The target was a BolA-like protein from Trypanosomatidae.

Target sequence: MFRVAPRLLAAYTAADIQAKLESSEALKPVQSVRVVDVSAGCGSFFNIDIVSPVFQGKSLIQQHRLVNSVLEEEISTIHGFTLNTKSK

Starting antibody Fv, numbered sequentially along each chain: VH: QVQLQQSGAELVKPGASVKISCKASGVSFKGYDVNWVKQRPGKGLEWIGQIFPGLGDTNYNGKFKGKATLTADKSSSTAYMQLSSLSSEDSAVYFCARAIDIGRDEILDYWGQGTSVTVSS VL: DIQMTQTTSSLSASLGDRVTISCRASQDIDGKLNWYQQKPDGTVKLLIYYADKLESGVPSRFSGSGSGTDYSLTISNLEQEDIATYFCQQSESYRFTFGGGTKLEIK

Predicted complex (target, then binder):
């Protein structure tokens, strides 16, 4: 998916997104989270890696739907992200 | 329960415009592209374009530039498509569909029921 | 644009049969191929994504396969509810394109 990058200030940082994922009841227990701003600090593109046993037994699309629902507000404000989900 | 609810059938005259709505309930439009697809009788499916309601970004199939205009109201989870300068070739069923991007594929995971547009004099 | 071709426009088969519907892309789409079912009432739903992955709630008698330019949808043990038109769609490019559809009838 491609979107035109916004001008300057991000609504959310990589740290904000990471904290949101780590504290989510829907994703517990969270074994690891890595969120990297790949837009040179503009906050418009993120790489998200998350490991949680909650993904066990879920199809790939179900895992992505779950994370997207947790980050609904955050992802609505950015131009894009990559999401890698693993159960272990 | 997951629903993309589209506005009702339209019977319109040549040269007029029509605006079709697509409202999400039970699922979010935030963070997802909303796509529009045309199906004429006896023809396949044609992708018209997409809108990202969060930022208002659009992409159009070049065939539909000037014909279709996509807008959205993210606060009401409603997407719109306006068709202008209608002719008989615009008579079709029009679908909205939500796209989810899983990185290696982009998928139309939920579809509206379709809106029939009939252009007749 | 990437052209998607389903050479079989309609198919007739018996209950319990196994059928295969083919879809060919005009260029390599790297497995980015989805299948949709349109019931006679016009409703459309996702069946298969990323060539061979089954959407939740879709019966296991549906399966997908293929790579590169050649893809197929297989329906084993046909049931009456499988009467529908089946469309493939590529997502390799931002300009999604669909196959022409294959209408499946039982009998």
């Amino acid at each position: 998916m491609f979107r035109v990058a916004p001008r300057l200030l991000a609504a959310y940082t990589a740290a904000d997104i990471q904290a949101k994922l780590e504290s989510s009841e829907a994703l517990k227990p969270v074994q690891s989270v890595r969120v990297v701003d790949v837009s040179a600090g503009c906050g418009s593109f993120f790489n998200i890696d998350i490991v949680s046993p909650v993904f066990q037994g879920k199809s790939l699309i179900q895992q992505h739907r779950l994370v997207n629902s947790v980050l609904e507000e955050e992802i609505s404000t950015i131009h894009g992200f990559t999401l890698n989900t693993k159960s272990k | 329960q997951v629903q993309l609810q589209q506005s009702g059938a339209e019977l319109v005259k040549p040269g007029a415009s029509v605006k079709i709505s697509c409202k999400a309930s039970g699922v979010s439009f935030k963070g997802y592209d909303v796509n529009w697809v045309k199906q004429r009788p006896g023809k396949g499916l044609e992708w018209i374009g997409q809108i990202f309601p969060g930022l208002g970004d659009t992409n159009y199939n070049g065939k539909f530039k000037g014909k279709a205009t996509l807008t959205a109201d993210k606060s009401s989870s409603t997407a719109y498509m306006q068709l202008s300068s209608l002719s008989s070739e615009d008579s079709a069923v029009y679908f909205c569909a939500r796209a989810i991007d899983i990185g290696r594929d982009e998928i139309l995971d939920y579809w509206g029921q379709g809106t029939s547009v009939t252009v007749s004099s | 644009d990437i052209q998607m071709t389903q050479t079989t426009s309609s198919l007739s088969a018996s209950l319990g049969d196994r059928v295969t519907i083919s879809c060919r892309a005009s260029q390599d789409i790297d497995g980015k191929l989805n299948w949709y079912q349109q019931k006679p009432d016009g409703t459309v739903k996702l069946l298969i994504y990323y060539a061979d992955k089954l959407e939740s709630g879709v019966p296991s008698r549906f399966s997908g396969s293929g790579s590169g330019t050649d893809y197929s949808l297989t329906i084993s043990n046909l049931e009456q509810e499988d009467i529908a038109t089946y469309f493939c769609q590529q997502s390799e490019s931002y300009r999604f394109t669909f196959g022409g559809g294959t209408k499946l009838e039982i009998k």

All structures were computer-generated, and the effects on binding were predicted from those modelled interfaces rather than measured.

Candidate 1 carried heavy Y32T+I102H and was far less likely to bind than the starting design, by the model. Heavy Y32 had rested against target N68, and heavy I102 against target L60 and H64. Both replacements probably weakened this packing, but no reliable pose emerged to show how. The starting design remained the current lead.

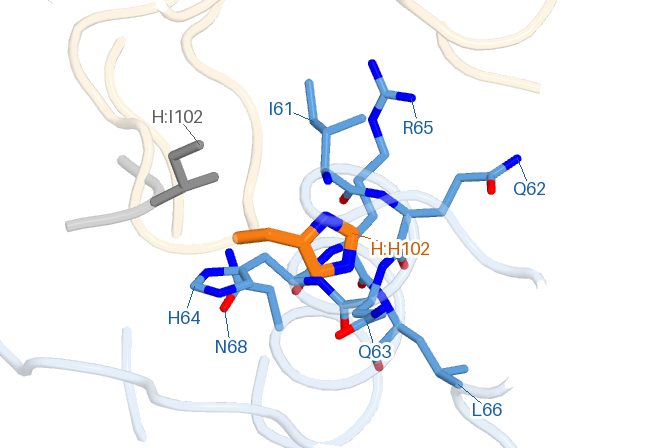
Heavy I102H overlaid on the starting pose near target I61, H64, R65 and N68, with the old side chain in gray, the new one in orange and target residues in blue. Dashes in these pictures mark polar contacts in a single prediction; a bond that most other predictions lack is treated as absent in the text.

With heavy R104I, candidate 2 was more likely to bind, by the model, and became the current lead. Both side chains lay against target L60, but isoleucine plausibly suited that nonpolar neighbor better than a charged arginine. Nearby in CDR-H3, heavy I102 and I107 gained contact with target I61, while heavy Y110 loosened from target R65.

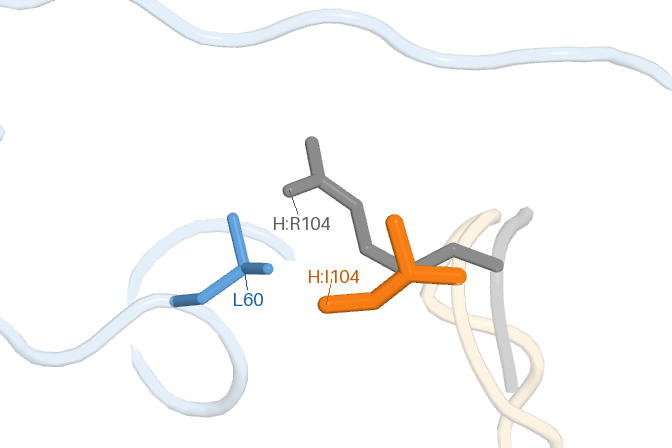
Heavy R104I beside target L60.

Heavy G54Y plus light E55L left candidate 3 much less likely to bind in the model, with no dependable pose. Heavy G54 had only grazed target S76, and light E55 had formed a salt bridge with target R65. Crowding by the tyrosine, loss of the charge pair, or both could have been responsible.

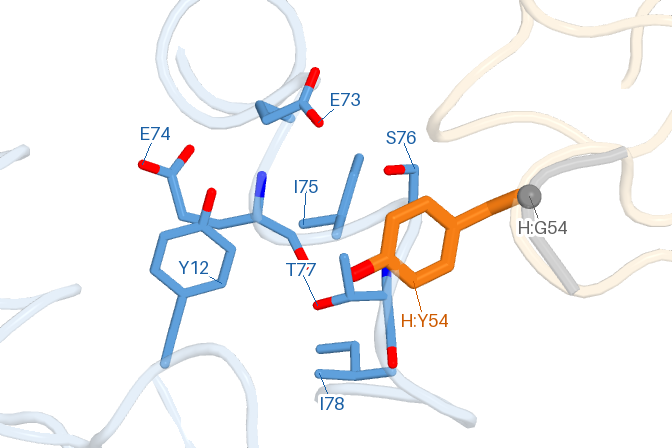
Heavy G54Y superimposed on the current lead's pose near target I75, S76 and T77.

Candidate 4, heavy F52M+G103L, had a lower predicted likelihood of binding. Heavy M52 met target H79 where the phenylalanine had met S76, and heavy L103 reached target F45 where the glycine had skimmed H64. New hydrogen bonds formed to target H64, N68 and H79, but heavy I102 lost its hold on target L60, I61 and H64. The polar gains apparently did not repay that loss.

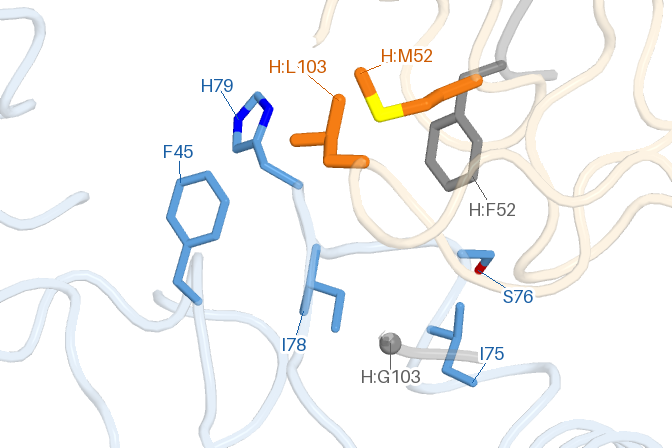
Heavy F52M+G103L with target F45, I75, S76, I78 and H79.

Heavy G31R alone made candidate 5 far less likely to bind, by the model. The glycine, in CDR-H1, had been in slight contact with target I75 and S76. No pose could be assigned with confidence, but a long, charged side chain may not have fitted so close to the target helix.

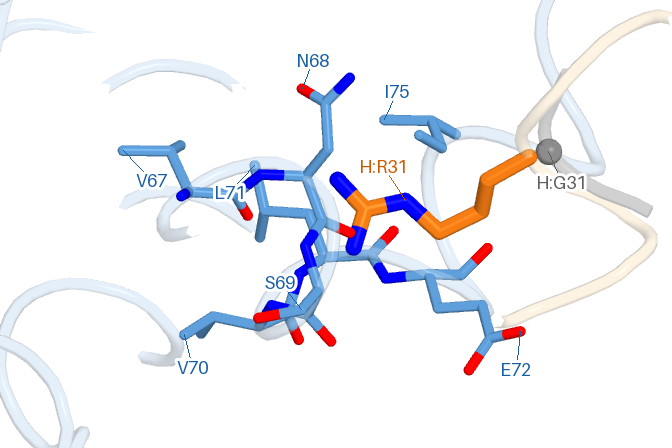
Heavy G31R overlaid on the current lead's pose near target N68, E72 and I75.

For candidate 6, heavy I102Y+Y110E, modelled binding was much less likely and the pose was unresolved. Heavy I102 had nestled against target L60, I61 and H64, whereas heavy Y110 had only brushed target R65. As in candidate 1, a ring at heavy 102 may have fitted poorly, although a second substitution clouded both comparisons.

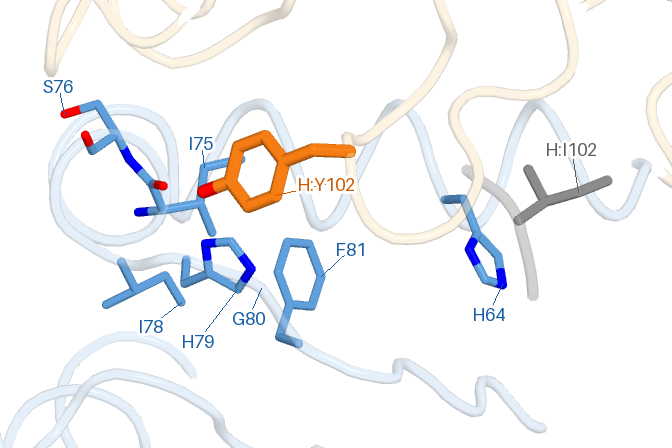
Heavy I102Y placed on the current lead's pose near target H64, I78, H79 and F81.

Candidate 7 combined heavy L55W+D109Y and was far less likely to bind, according to the model, which found no convincing pose. Heavy L55 had lain against target T77 and H79, and heavy D109 had paired with target R65. The candidate thus added bulk at one contact and removed the complementary charge at another, and their effects could not be separated.

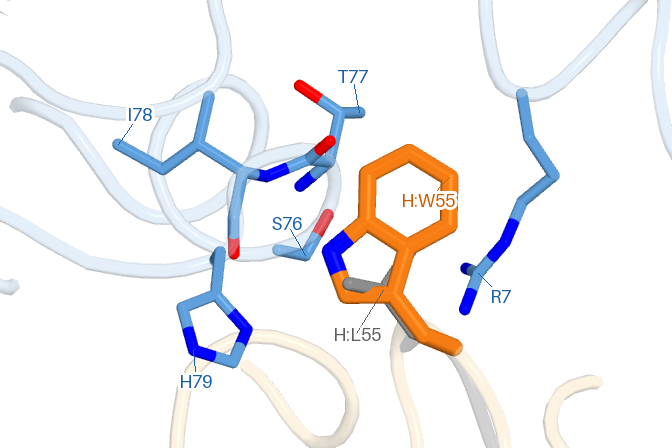
Heavy L55W superimposed on the current lead's pose near target S76, T77, I78 and H79.

Heavy S28R, in candidate 8, sharply lowered the predicted chance of binding. Heavy S28 had hydrogen-bonded to target E72 through both its backbone and its side chain. Arginine offered an opposite charge to that glutamate, yet yielded no reliable pose, suggesting that the short serine's geometry mattered more.

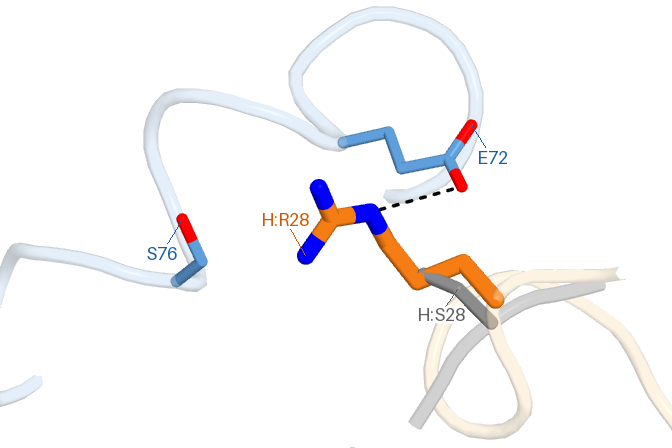
Heavy S28R with target E72 and S76.

The model judged candidate 9, heavy G31A plus light S56I, more likely to bind, and it became the current lead. Heavy A31 settled against target E72 and I75, so this position seemed to have room for a methyl group, though not for arginine. Light I56 replaced the serine's hydrogen bond to target Q62 with packing on the same residue, while heavy I107 lost contact with target I61. Either substitution could have supplied the gain.

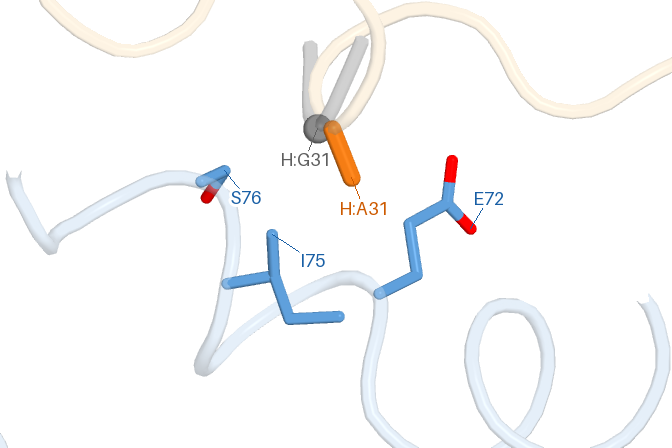
Heavy G31A with target E72, I75 and S76.

Candidate 10 added heavy F29L plus light R95P and was more likely to bind, by the model, so both were carried forward in the current lead. Heavy F29 had scarcely reached target E72, and neither new residue, nor the original light R95, made a stable target contact. Direct contacts therefore did not explain the result. A shift in the loops was possible, since the heavy S28 backbone hydrogen-bonded to target E72 and heavy I107 returned to target I61.

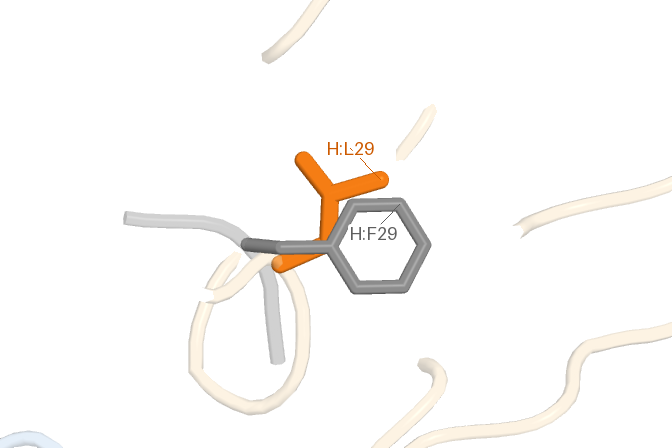
Heavy F29L, with no target residue near enough to be drawn.

With heavy F52H+I107F, candidate 11 was predicted to be less likely to bind. Heavy F52 had leaned on target I75 and S76; the histidine hydrogen-bonded to the backbone of target I75 and I78 and lay against S76 and H79. Heavy F107 kept the isoleucine's contact with target I61. However, heavy I102 left target I61, heavy D109 packed less against target R65, and the heavy S28 backbone bond disappeared. As in candidate 4, new hydrogen bonds did not appear to offset disturbed CDR-H3 packing.

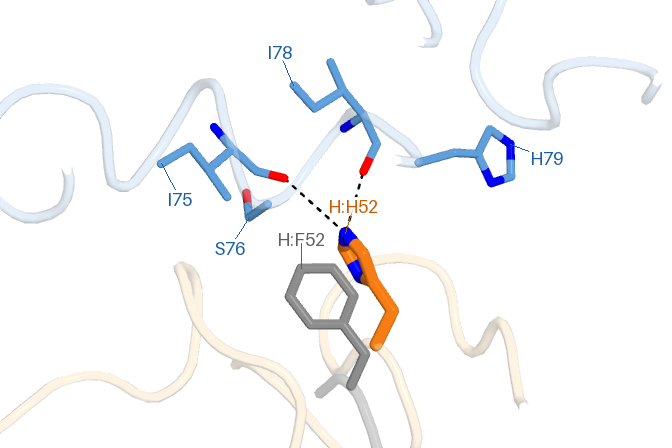
Heavy F52H with target I75, S76, I78 and H79.

Heavy Y32S+D101G rendered candidate 12 much less likely to bind in the model. Heavy S32 lost the tyrosine's contact with target N68, while the backbone of heavy G101 hydrogen-bonded to that residue; the aspartate had only grazed target H64. CDR-H3 appeared to slide toward target N68 and I75, with heavy I100 leaving target I61 and R65. The tyrosine, the aspartate or both may have held the loop in place.

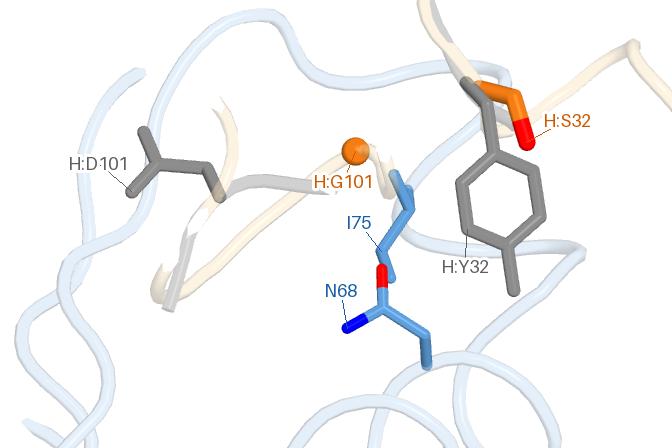
Heavy Y32S+D101G near target N68 and I75, with the previous binder overlaid on the new pose.

Candidate 13 introduced heavy L55Y+D57Y in CDR-H2 and was far less likely to bind, by the model. Heavy L55 had fitted against target T77, I78 and H79, with heavy D57 at the fringe of H79. Two aromatic rings may have overfilled this region, although no trustworthy pose was available to confirm it.

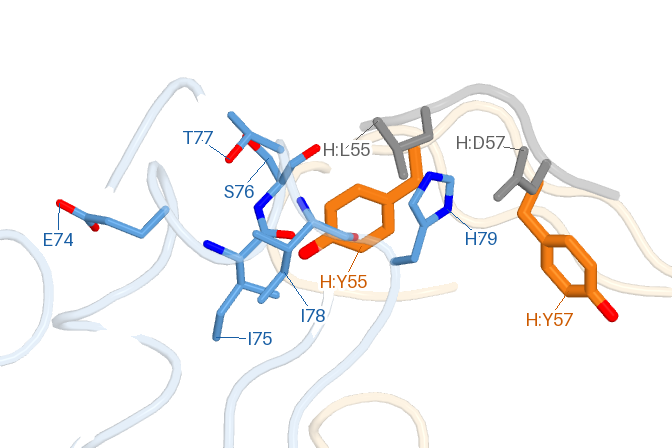
Heavy L55Y+D57Y placed on the current lead's pose near target S76, T77, I78 and H79.

Candidate 14, heavy K30N, was about as likely to bind as the current lead in the model and was not retained. The lysine had lain along target E72, E73 and S76 and formed a salt bridge with E73, whereas asparagine only skimmed S76. Heavy I107 also left target I61. The salt bridge seemed dispensable, perhaps because it was solvent-exposed or because a new bond from the heavy D101 backbone to target H64 compensated.

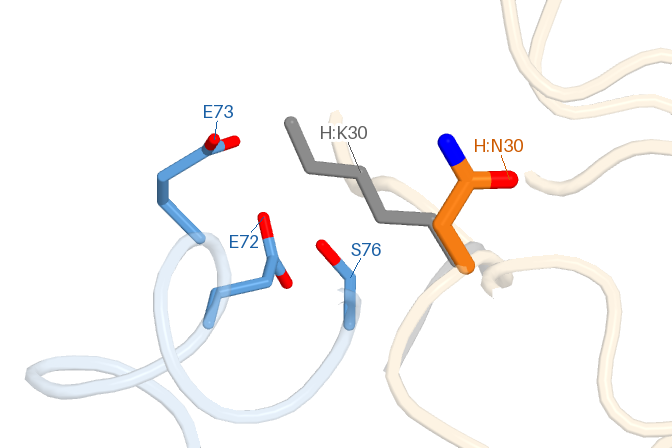
Heavy K30N with target E72, E73 and S76.

The predicted likelihood of binding fell steeply with heavy L55A+D101S, candidate 15. Heavy A55 kept only faint contact with target S76, I78 and H79 in place of the leucine's close fit. Heavy S101 gained a backbone hydrogen bond to target H64, but heavy I104 and I107 parted from target L60 and I61, respectively. Together with candidates 7 and 13, this suggested that heavy 55 suited a medium-sized side chain, although it was never changed alone.

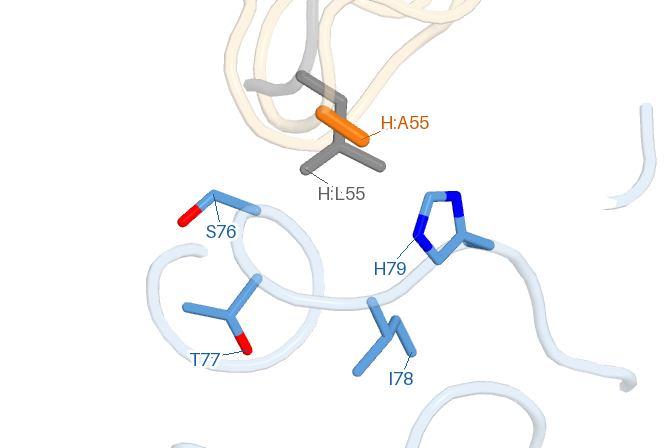
Heavy L55A with target S76, T77, I78 and H79.

Candidate 16, heavy D109K, was far less likely to bind, by the model, and gave no dependable pose. The aspartate had packed against target R65 and formed a salt bridge with it. Lysine probably turned that attraction into repulsion, in a region where heavy R98 already placed a positive charge.

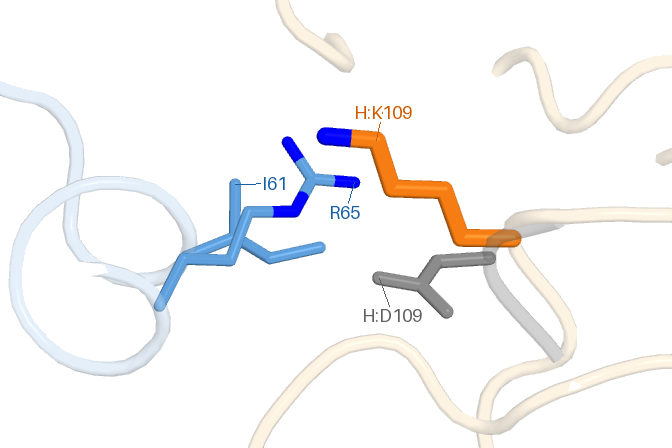
Heavy D109K overlaid on the current lead's pose near target I61 and R65.

The best design overall was candidate 10, carrying heavy F29L+G31A+R104I and light S56I+R95P. By the model, it was far more likely to bind than the starting design, and its interface was predicted with moderate confidence.

Final sequence: VH: QVQLQQSGAELVKPGASVKISCKASGVSLKAYDVNWVKQRPGKGLEWIGQIFPGLGDTNYNGKFKGKATLTADKSSSTAYMQLSSLSSEDSAVYFCARAIDIGIDEILDYWGQGTSVTVSS VL: DIQMTQTTSSLSASLGDRVTISCRASQDIDGKLNWYQQKPDGTVKLLIYYADKLEIGVPSRFSGSGSGTDYSLTISNLEQEDIATYFCQQSESYPFTFGGGTKLEIK

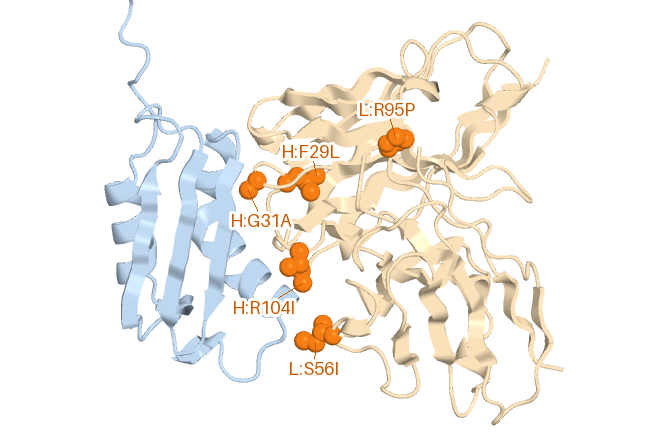
The complete final complex, with the target in pale blue, the binder in pale orange and side chains that differ from the start as orange spheres.

For this target, the predictions favored aliphatic side chains over target L60, I61 and H64, supplied by heavy I100, I102, I104 and I107, and acidic partners for target R65, supplied by heavy D109 and light E55. Along the target helix, the preferred design kept heavy Y32 against N68 and small residues, heavy S28 and A31, beside E72. Heavy F52 and L55 covered target I75 to H79, while light Y49 and I56 met target I61 and Q62. The salt bridge from heavy K30 to target E73 appeared optional.

The clearest changes to avoid were arginine at heavy 28 or 31 and lysine at heavy 109. On evidence from paired substitutions only, the predictions also disfavored rings at heavy 54 or 102, a smaller residue at heavy 32, replacement of heavy F52 or D101, a much larger or smaller residue at heavy 55, and new hydrogen bonds gained at the expense of CDR-H3 packing.